# Redesigning a helical minibinder against RusA

Target, Endodeoxyribonuclease RusA: MHFYIDMKLPSLNEYINACRSSRYGGATFKAGIEDNIIHFIHKACLNKTLKPMGETPCELVITFFERTKKRDVDNIQSSVKFILDALQKAGILKNDSRRYVKQIYSTVKDADENRVLVEFANVE

Starting binder, a 79-residue minibinder: DEDEERQLDVLFRHFKILLKMNPKAVEEYLERVKYSKKERKRFKKLYKELKKKGDSLSREVFKKILKKYYGFEDEPDEQ

Predicted structure:
Amino acid sequence: MHFYIDMKLPSLNEYINACRSSRYGGATFKAGIEDNIIHFIHKACLNKTLKPMGETPCELVITFFERTKKRDVDNIQSSVKFILDALQKAGILKNDSRRYVKQIYSTVKDADENRVLVEFANVE
Amino acid sequence: DEDEERQLDVLFRHFKILLKMNPKAVEEYLERVKYSKKERKRFKKLYKELKKKGDSLSREVFKKILKKYYGFEDEPDEQ
């Protein structure tokens, strides 16, 4: 089971800057990013490549495809938080506790386009 | 089936919002989410049928129409 987020997700620094810009800047920024991810989740559900996990635990394998080498890995990978929250809002995950998400593996790869691949692995 | 019903509720809410959008806004949505030409054709068929229901669109009617275009039980996409 998998889906693609065909966009560049924000860095940690971009989120922090939004938090500093106004009283509600961080919450607005986070909600906007999550809404965009949820749209890609909905598309994957319509295409039947993604469905709710239910009570089934999983491991997440997340690959960040980066068109440039300018962003630090930790800043890129901070967007895992937005991905997990979007998956919960869209009803794919009940929550991100260790009962349901046993592990998250994230990697950064060079690519021609910015996108993110999210894959669900079974826990045996 | 609880999780499938929860996801159906999320999708139903999502489409109710889309059905209130003007045609330009719907095209912009399809561009933003990067629907392919084939995917747009399927989406527009679903959208048009849902729009015809108007106030008659219930969750159960939505489920039936969604299955027609995206989820035949015994047939994969044959095209």
């Amino acid at each position: 089971m998998h889906f693609y987020i065909d966009m560049k997700l924000p860095s940690l620094n971009e989120y922090i800057n939004a938090c500093r810009s106004s009283r509600y800047g961080g919450a607005t920024f986070k909600a906007g990013i999550e809404d965009n991810i949820i749209h890609f989740i909905h598309k994957a559900c319509l295409n039947k490549t993604l469905k709710p996990m239910g009570e089934t635990p999983c491991e997440l394998v997340i690959t960040f495809f980066e068109r440039t080498k300018k962003r630090d890995v930790d800043n890129i990978q901070s967007s895992v938080k937005f991905i997990l929250d979007a998956l919960q809002k869209a009803g794919i995950l009940k929550n991100d506790s260790r009962r349901y998400v046993k592990q998250i593996y994230s990697t950064v790869k060079d690519a021609d386009e910015n996108r993110v691949l999210v894959e669900f692995a079974n826990v045996e | 089936d609880e999780d499938e019903e929860r996801q159906l509720d999320v999708l139903f809410r999502h489409f109710k919002i889309l059905l209130k959008m003007n045609p330009k806004a719907v095209e912009e949505y399809l561009e933003r989410v990067k629907y392919s030409k084939k995917e747009r054709k399927r989406f527009k068929k679903l959208y048009k049928e849902l729009k015809k229901k108007g106030d008659s669109l219930s969750r159960e009617v939505f489920k039936k129409i969604l299955k027609k275009y995206y989820g035949f039980e015994d047939e994969p996409d044959e095209q």

## The site

RusA is a bacterial enzyme that cuts Holliday junctions, the four-way DNA structures formed during recombination. The binder approaches a patch built mostly from target helix residues, including N36, H39, F40, H42, K43, C45 and L46, with loop residues such as D6, K48, K51 and P52 at the edges. The patch mixes greasy surface with several positive charges.

In the starting model, binder helix 1 lays Q7, V10, H14 and F15 along target P52, A90, H42 and L46. Helix 2 and the loop after it bring Y29, R32, V33, K34 and Y35 to target H39, F40, K43 and D6. Binder E39 forms a salt bridge with target K43, and Y70 covers target L46.

Structures and outcomes alike are computed: each result is a predicted shift in binding, and nothing here has been measured. Each variant is compared with the template, meaning the best design so far.

## Q7T

What happens when Q7, on binder helix 1, becomes threonine?

Result: Q7T brings a predicted gain and becomes the template. Q7 rests on target P52, while T7 makes only light contact with target C45, K51 and P52. Nearby, binder D3 now settles against target K51. A shorter side chain may let the helix end sit more comfortably, though the direct contacts at position 7 don't obviously explain the gain.

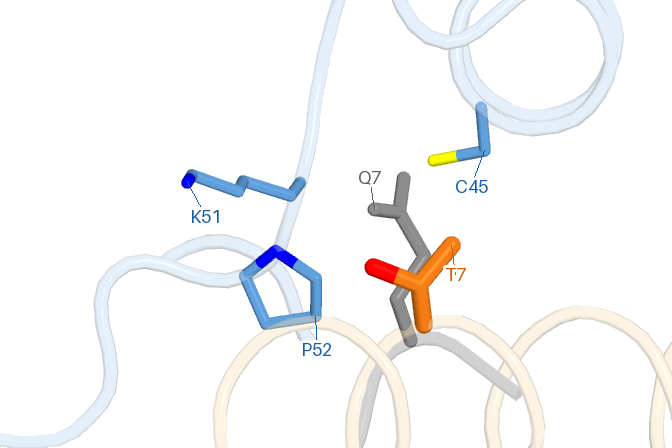
Q7T with the old binder laid onto the new pose: old side chain gray, new one orange, target C45, K51 and P52 blue. In every panel, a dashed line is a polar contact in that particular model; only those that persist from model to model count as bonds in the text.

## D3G + V10I + H14F + Y70F

Can three helix 1 replacements, D3G, V10I and H14F, combine with Y70F on helix 4?

Result: the variant is predicted to be tolerated, scoring level with the template, which stays. G3 gives up D3's salt bridge with target K51. I10 gains firmer contact with target P52, and F14 stays on target H42 but loses H14's hydrogen bond to it. F70 still covers target L46, without the backbone hydrogen bond Y70 makes to target K48. Better greasy contact may be offsetting lost polar contact.

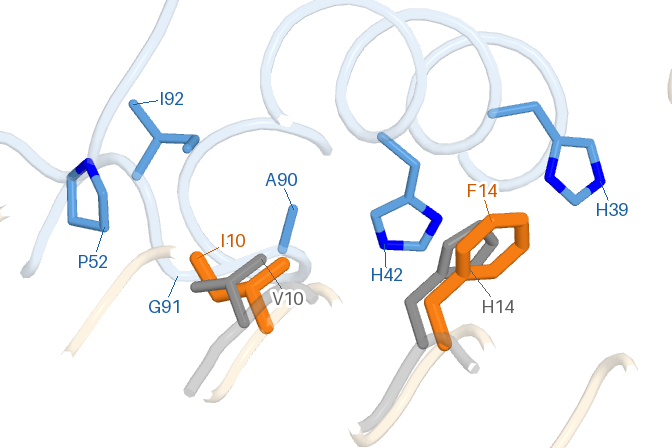
V10I and H14F beside target H39, H42, P52, A90, G91 and I92.

## L11Q + V33N + Y35F + Y70R

How does the interface respond to L11Q on helix 1, V33N on helix 2, Y35F in the loop and Y70R on helix 4?

Result: the combination is predicted to be severely damaging, and the template stays. In the template, L11 sits against target C45 and L46, V33 against H39, F40 and K43, Y35 against K43, and Y70 against L46. The variant has no reliable modelled placement, so its new contacts can't be read. Polar or charged groups in greasy spots are a plausible cause, but the four replacements can't be separated.

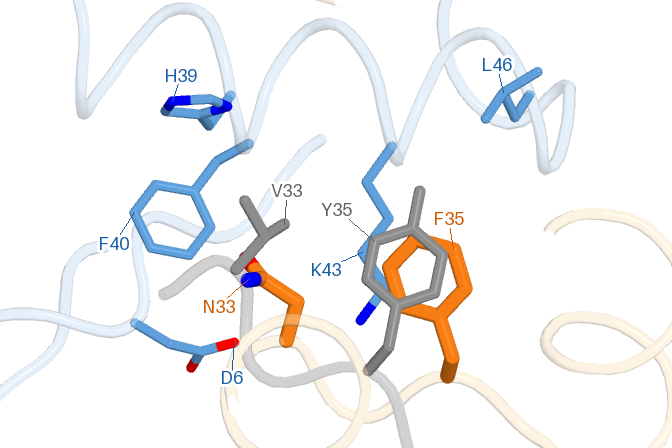
V33N and Y35F near target D6, H39, F40, K43 and L46.

## L11Q + Y35I

What if only positions 11 and 35 change, with L11Q and Y35I?

Result: this variant scores far below the template, which is kept. L11 normally covers target C45 and L46, and Y35 lies on target K43; again the model finds no dependable arrangement for the replacements. Glutamine's polarity probably suits the greasy L46 area poorly, but Y35I may share the blame.

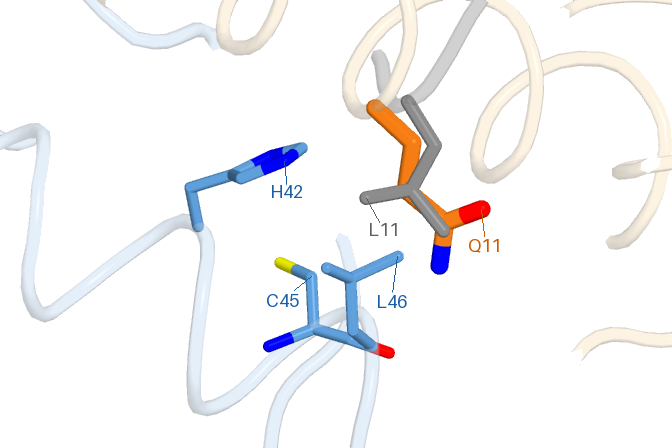
L11Q near target H42, C45 and L46.

## R13F + Y70F

Does aromatic character help at both R13, on helix 1, and Y70, on helix 4, through R13F and Y70F?

Result: the pair ranks lower than the template, a plain predicted loss, and isn't carried forward. R13 only grazes target K89, A90 and G91, and F13 finds no lasting contact at all. F70 keeps its place on target L46, but the backbone hydrogen bond from position 70 to target K48 disappears. Small losses at both positions may add up.

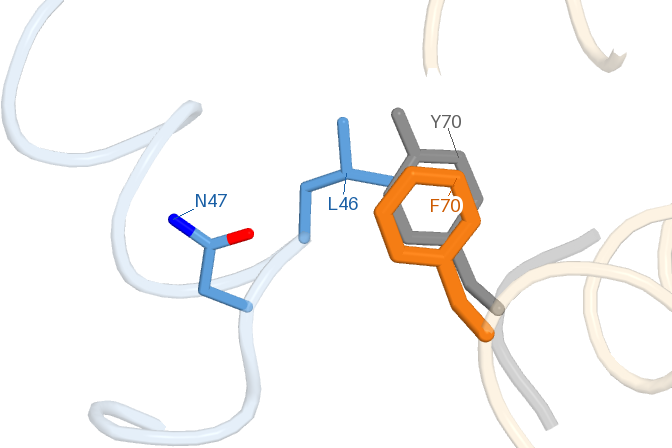
Y70F near target L46 and N47.

## R13N + R32Q + E39V + L46W

What follows from R13N on helix 1, R32Q on helix 2, and E39V and L46W on helix 3?

Result: a large predicted loss, so the template is unchanged. It relies on R32 for hydrogen bonds to target N36 and H39, and on E39 for a salt bridge with target K43; R13 and binder L46 contribute only light contacts. The variant gives no trustworthy pose. Replacing E39 with valine removes the negative partner of K43, a likely contributor among four changes.

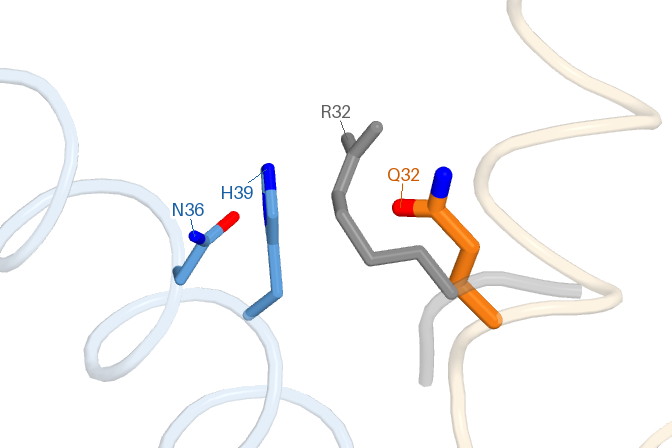
R32Q laid onto the earlier design's pose, near target N36 and H39.

## V10L + R32K + G71V + F72H

Can the binder absorb V10L on helix 1, R32K on helix 2, and G71V and F72H in the loop after helix 4?

Result: yes, by the score, which is about equal to the template's; the template stays. L10 rests on target H42 and C45, where V10 made only light contacts. K32 keeps a hydrogen bond to target N36 but loses the one to H39. V71 loses G71's backbone hydrogen bond to target K48, and H72 gives up F72's contact with L46 and K48. The better contact at position 10 may balance these losses.

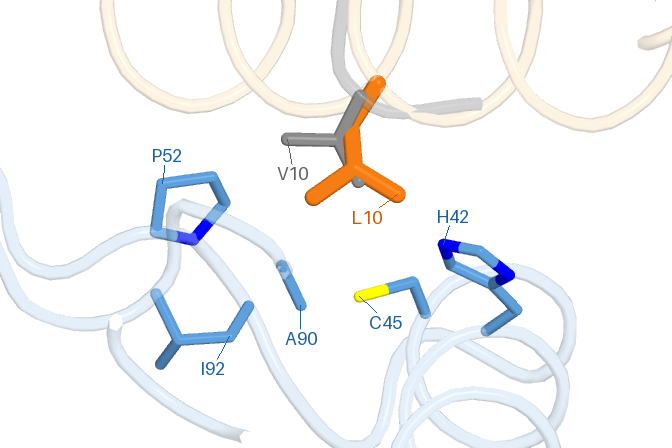
V10L near target H42, C45, P52, A90 and I92.

## D3W + R13Q

What happens when helix 1 takes a large aromatic at position 3, D3W, and loses a charge at position 13, R13Q?

Result: little changes in the prediction, and the template holds its place. D3 has a salt bridge with target K51. W3 instead rests on target K48, and its side chain hydrogen bonds to the backbone of C45. Binder E4 picks up a salt bridge with K51, while Q13 loses R13's slight contacts. E4 taking over the charge pairing may be why the swap is neutral.

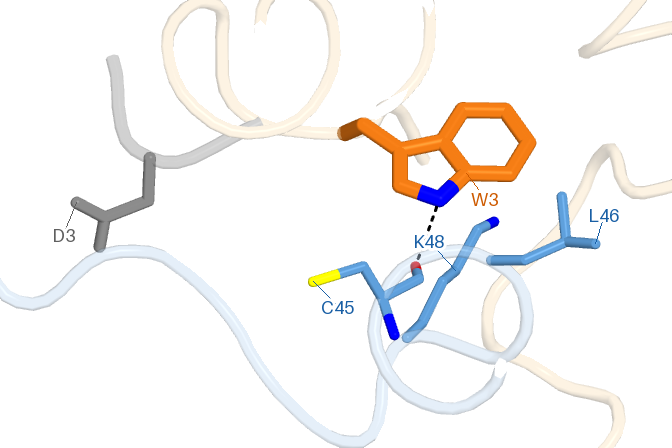
D3W with the old binder laid onto the new pose, near target C45, L46 and K48.

## D3G + V10I

How do D3G and V10I, both on helix 1, behave without the H14F and Y70F that accompanied them earlier?

Result: the pair is superior by the score, a plain predicted gain, and both replacements enter the template. G3 has only faint contact with target K51 and P52, so D3's salt bridge is gone. I10 sits firmly on target P52, where V10 had only brushed H42, P52 and A90. The extra greasy bulk of isoleucine may help, though D3G isn't tested alone. Adding H14F and Y70F together had erased this advantage.

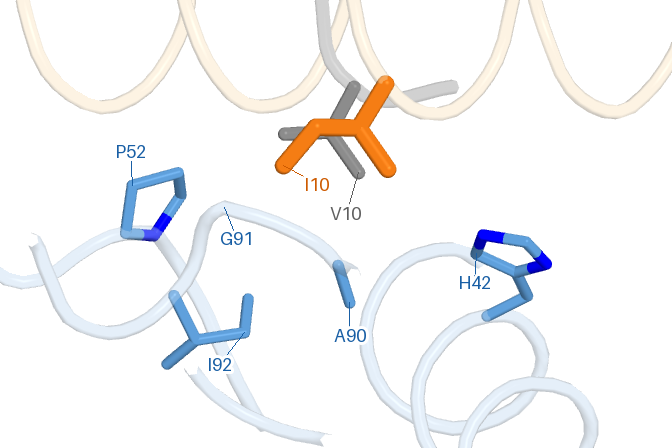
V10I near target H42, P52, A90, G91 and I92.

## T7Y + V33Y

Do tyrosines at position 7 on helix 1 and position 33 on helix 2, T7Y and V33Y, improve the fit?

Result: the variant scores below the template, which remains in place. Y7 spreads from target C45 to P52, G91 and I92. Y33 gains a hydrogen bond to target N36 and keeps V33's backbone hydrogen bond to K43, but no longer rests on K43's side chain. The whole binder shifts: R6 and I10 leave P52, and L11 moves from C45 to H42. Two bulkier side chains probably push the binder out of its preferred seat, despite the added contacts.

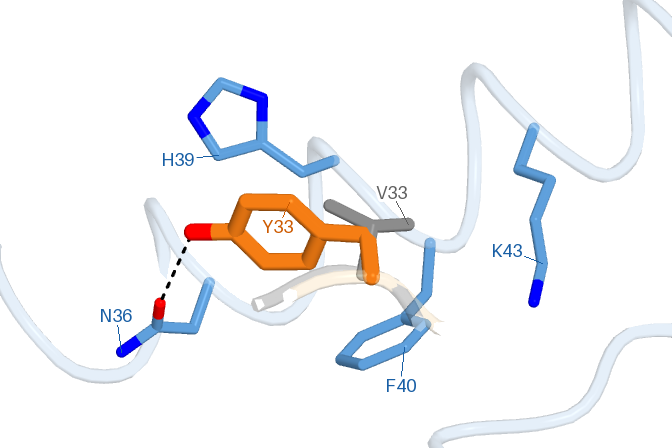
V33Y near target N36, H39, F40 and K43.

## R32E + V33A + Y35R + D74T

What if R32E and V33A on helix 2 join Y35R in the next loop and D74T near the chain end?

Result: predicted binding falls sharply, and none of the four is kept. In the template, R32 hydrogen bonds to target H39, V33 lies against H39, F40 and K43, and Y35 lies on K43; D74 has no steady contact. No credible pose emerges for the variant. Y35R brings a positive charge towards positive K43, a reasonable suspect that this mixture can't isolate.

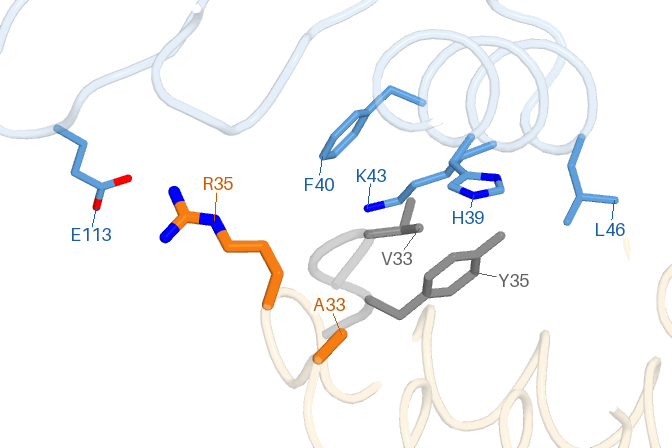
V33A and Y35R laid onto the earlier design's pose, near target H39, F40, K43, L46 and E113.

## T7A + H14F + V33I + K34G

How do T7A and H14F on helix 1 combine with V33I on helix 2 and K34G in the adjoining loop?

Result: the combination is strongly damaging by prediction, so the template stands. A7 rests on target K51 instead of C45, and F14 stays on H42 without H14's hydrogen bond. I33 keeps F40 and K43 but loses H39 and the backbone hydrogen bond to K43. K34 had touched target D6 and hydrogen bonded to its backbone; G34 retains only a faint contact with K43. Losing a positive side chain beside negative D6 may be costly.

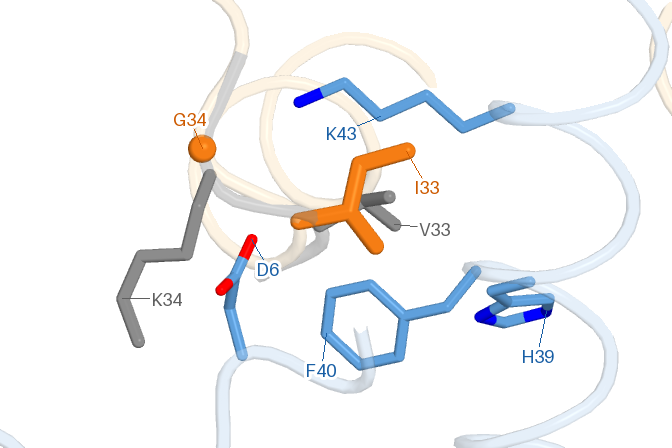
V33I and K34G near target D6, H39, F40 and K43.

## Y35L + E39R + L66R + Y70F

Can the binder accept Y35L in the loop, E39R on helix 3, and L66R and Y70F on helix 4?

Result: this variant ranks far lower, and the template is retained. Y35 lies on target K43, E39 forms a salt bridge with that same lysine, and Y70 covers target L46, with L66 lightly touching it. The replacements have no confident modelled position. E39R swaps attraction to K43 for likely repulsion, but the other changes may matter too.

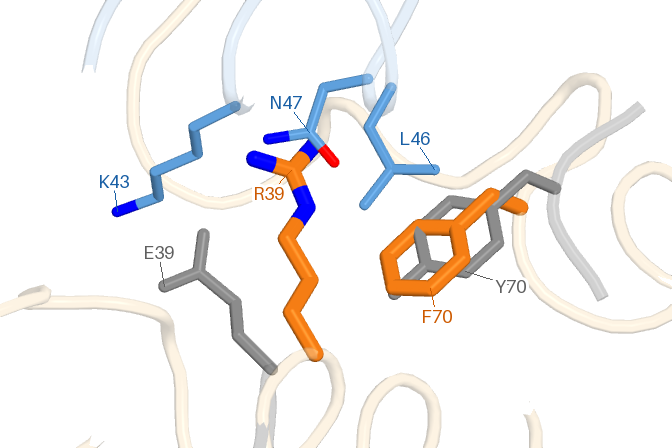
Y70F and E39R laid onto the earlier design's pose, near target K43, L46 and N47.

## K34G + Y70F

What does the loop replacement K34G do when paired only with Y70F on helix 4?

Result: a large predicted loss, leaving the template as it was. G34 keeps its backbone hydrogen bond to target K43 but loses everything K34 offered D6. Binder V33 loses its own backbone bond to K43, and E39 trades its salt bridge with K43 for a hydrogen bond to N47. F70 still sits on target L46, now joined by binder Y35 and F43. More greasy contact doesn't seem to compensate for the lost polar anchors.

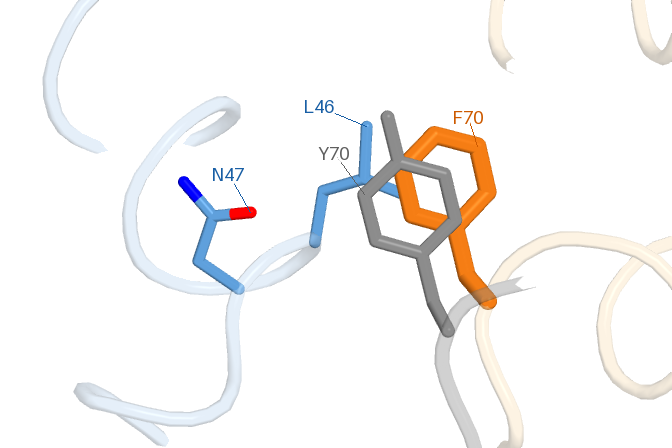
Y70F near target L46 and N47.

## T7A + K34G

And if K34G is paired with T7A on helix 1 instead?

Result: the pair is predicted to be very damaging, and the template survives again. T7 had rested on target C45, and K34 had held D6 and K43; the variant has no settled pose to compare. K34G is the one replacement shared with the two other losing variants that carry it, so it draws suspicion, but T7A isn't cleared by this comparison.

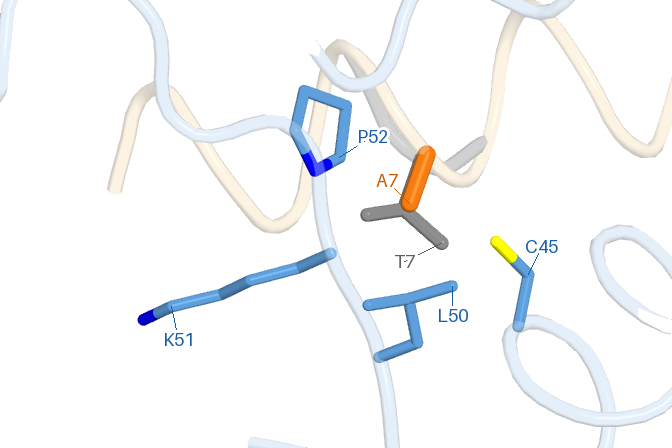
T7A laid onto the earlier design's pose, near target C45, L50, K51 and P52.

## T7A + F12W + H14F + V33A

What happens when T7A, F12W and H14F on helix 1 meet V33A on helix 2, with K34 left in place?

Result: the variant is predicted to be advantageous, a plain gain, and all four replacements join the template. A7 rests on target K51, F14 on H42, and position 12 has no steady contact before or after. A33 gives up V33's contact with F40 and K43 but keeps H39 and the backbone hydrogen bond to K43. Binder Y29 now hydrogen bonds to the backbone of K43, and R32 bonds to N36, although R32's bond to H39 and F15's contact with L46 are lost. Alanine's small size may let these neighbors come closer; the gain belongs to the group.

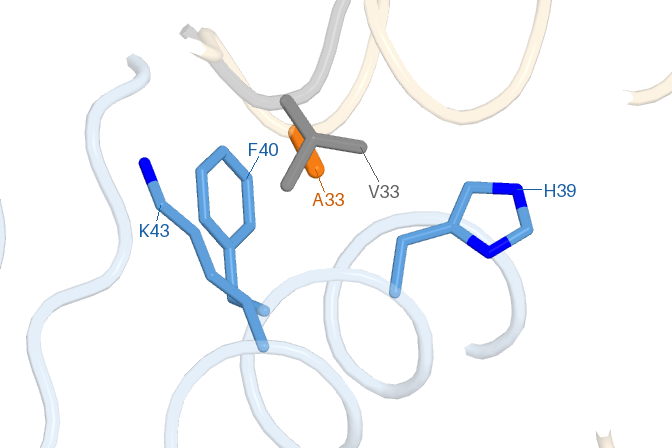
V33A near target H39, F40 and K43.

## D55E

Does lengthening an acidic side chain in a distant loop, D55E, matter?

Result: it is predicted to be tolerated, with no clear change, and the template stays. Neither D55 nor E55 steadily touches the target. The charge is also the same, so a neutral outcome is unsurprising.

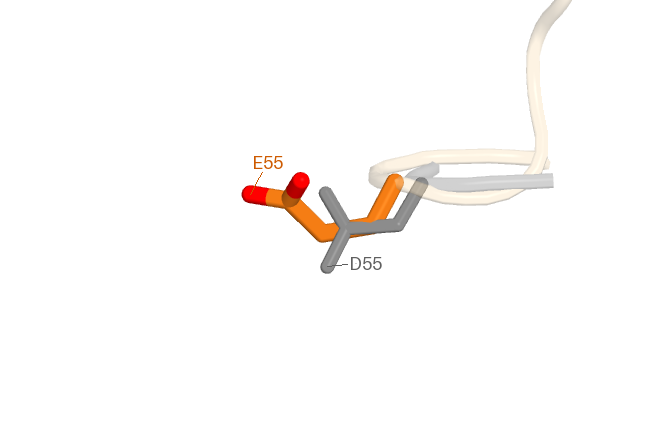
D55E, with no target residue close enough to be drawn.

## R32K + A33I + V61Q + K67V

Finally, how do R32K and A33I on helix 2 fare with V61Q and K67V on helix 4?

Result: the variant is inferior by the score, a plain loss, so the template stands. R32 had hydrogen bonded to target N36 and the backbone of G32 while resting on H39; K32 keeps N36 alone. I33 regains F40, but Y29 loses its bond to the backbone of K43, and K34 loses its backbone bond to K43 and its contact with F40. Isoleucine's extra bulk may disturb these neighbors. Positions 61 and 67 have no steady target contact before or after.

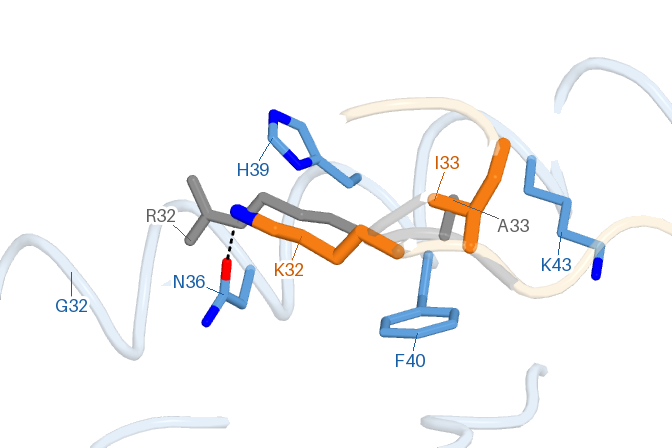
R32K and A33I near target G32, N36, H39, F40 and K43.

## The final design

The best design is the variant that added T7A, F12W, H14F and V33A. Relative to the start it carries D3G, Q7A, V10I, F12W, H14F and V33A, and it is predicted to bind far better.

Final binder: DEGEERALDILWRFFKILLKMNPKAVEEYLERAKYSKKERKRFKKLYKELKKKGDSLSREVFKKILKKYYGFEDEPDEQ

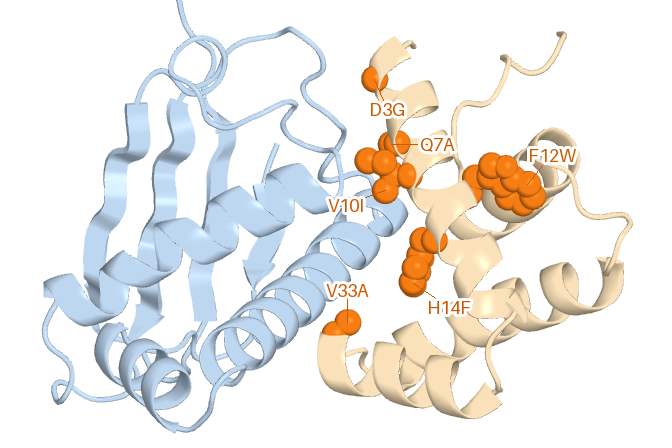
The whole final complex, target pale blue and binder pale orange, with side chains that differ from the start as orange spheres.

## What this target wants from a binder

The predictions favor a greasy helix 1 face. Leucine at binder position 11 covers target C45 and L46, and both variants with glutamine there fall far behind. Isoleucine at 10 suits target P52, with leucine tolerated. Small residues serve well at 7, and phenylalanine at 14 can work against target H42, though its own effect is never isolated.

On helix 2, the best design has alanine at 33, beside R32 and Y29. Alanine also appears in one failed mixture, but asparagine, tyrosine and isoleucine appear only in losing ones. Arginine at 32 looks the safest choice for reaching target N36 and H39; lysine is tolerated once and part of a loss once, while glutamine and glutamate occur only in large losses.

Around target K43, the predictions favor tyrosine at 35 and a negative glutamate at 39. Every variant altering either position loses heavily, always with other changes present. Lysine at 34, next to target D6, deserves similar protection: glycine there accompanies a large loss three times. Tyrosine at 70 is a sensible default over target L46, since phenylalanine never appears in a gaining variant, though it is never tested alone.

What to avoid, then, is polar side chains over L46, positive charge facing K43, and bulk at position 33. Contact number alone is a poor guide: some variants gain contacts and still rank lower.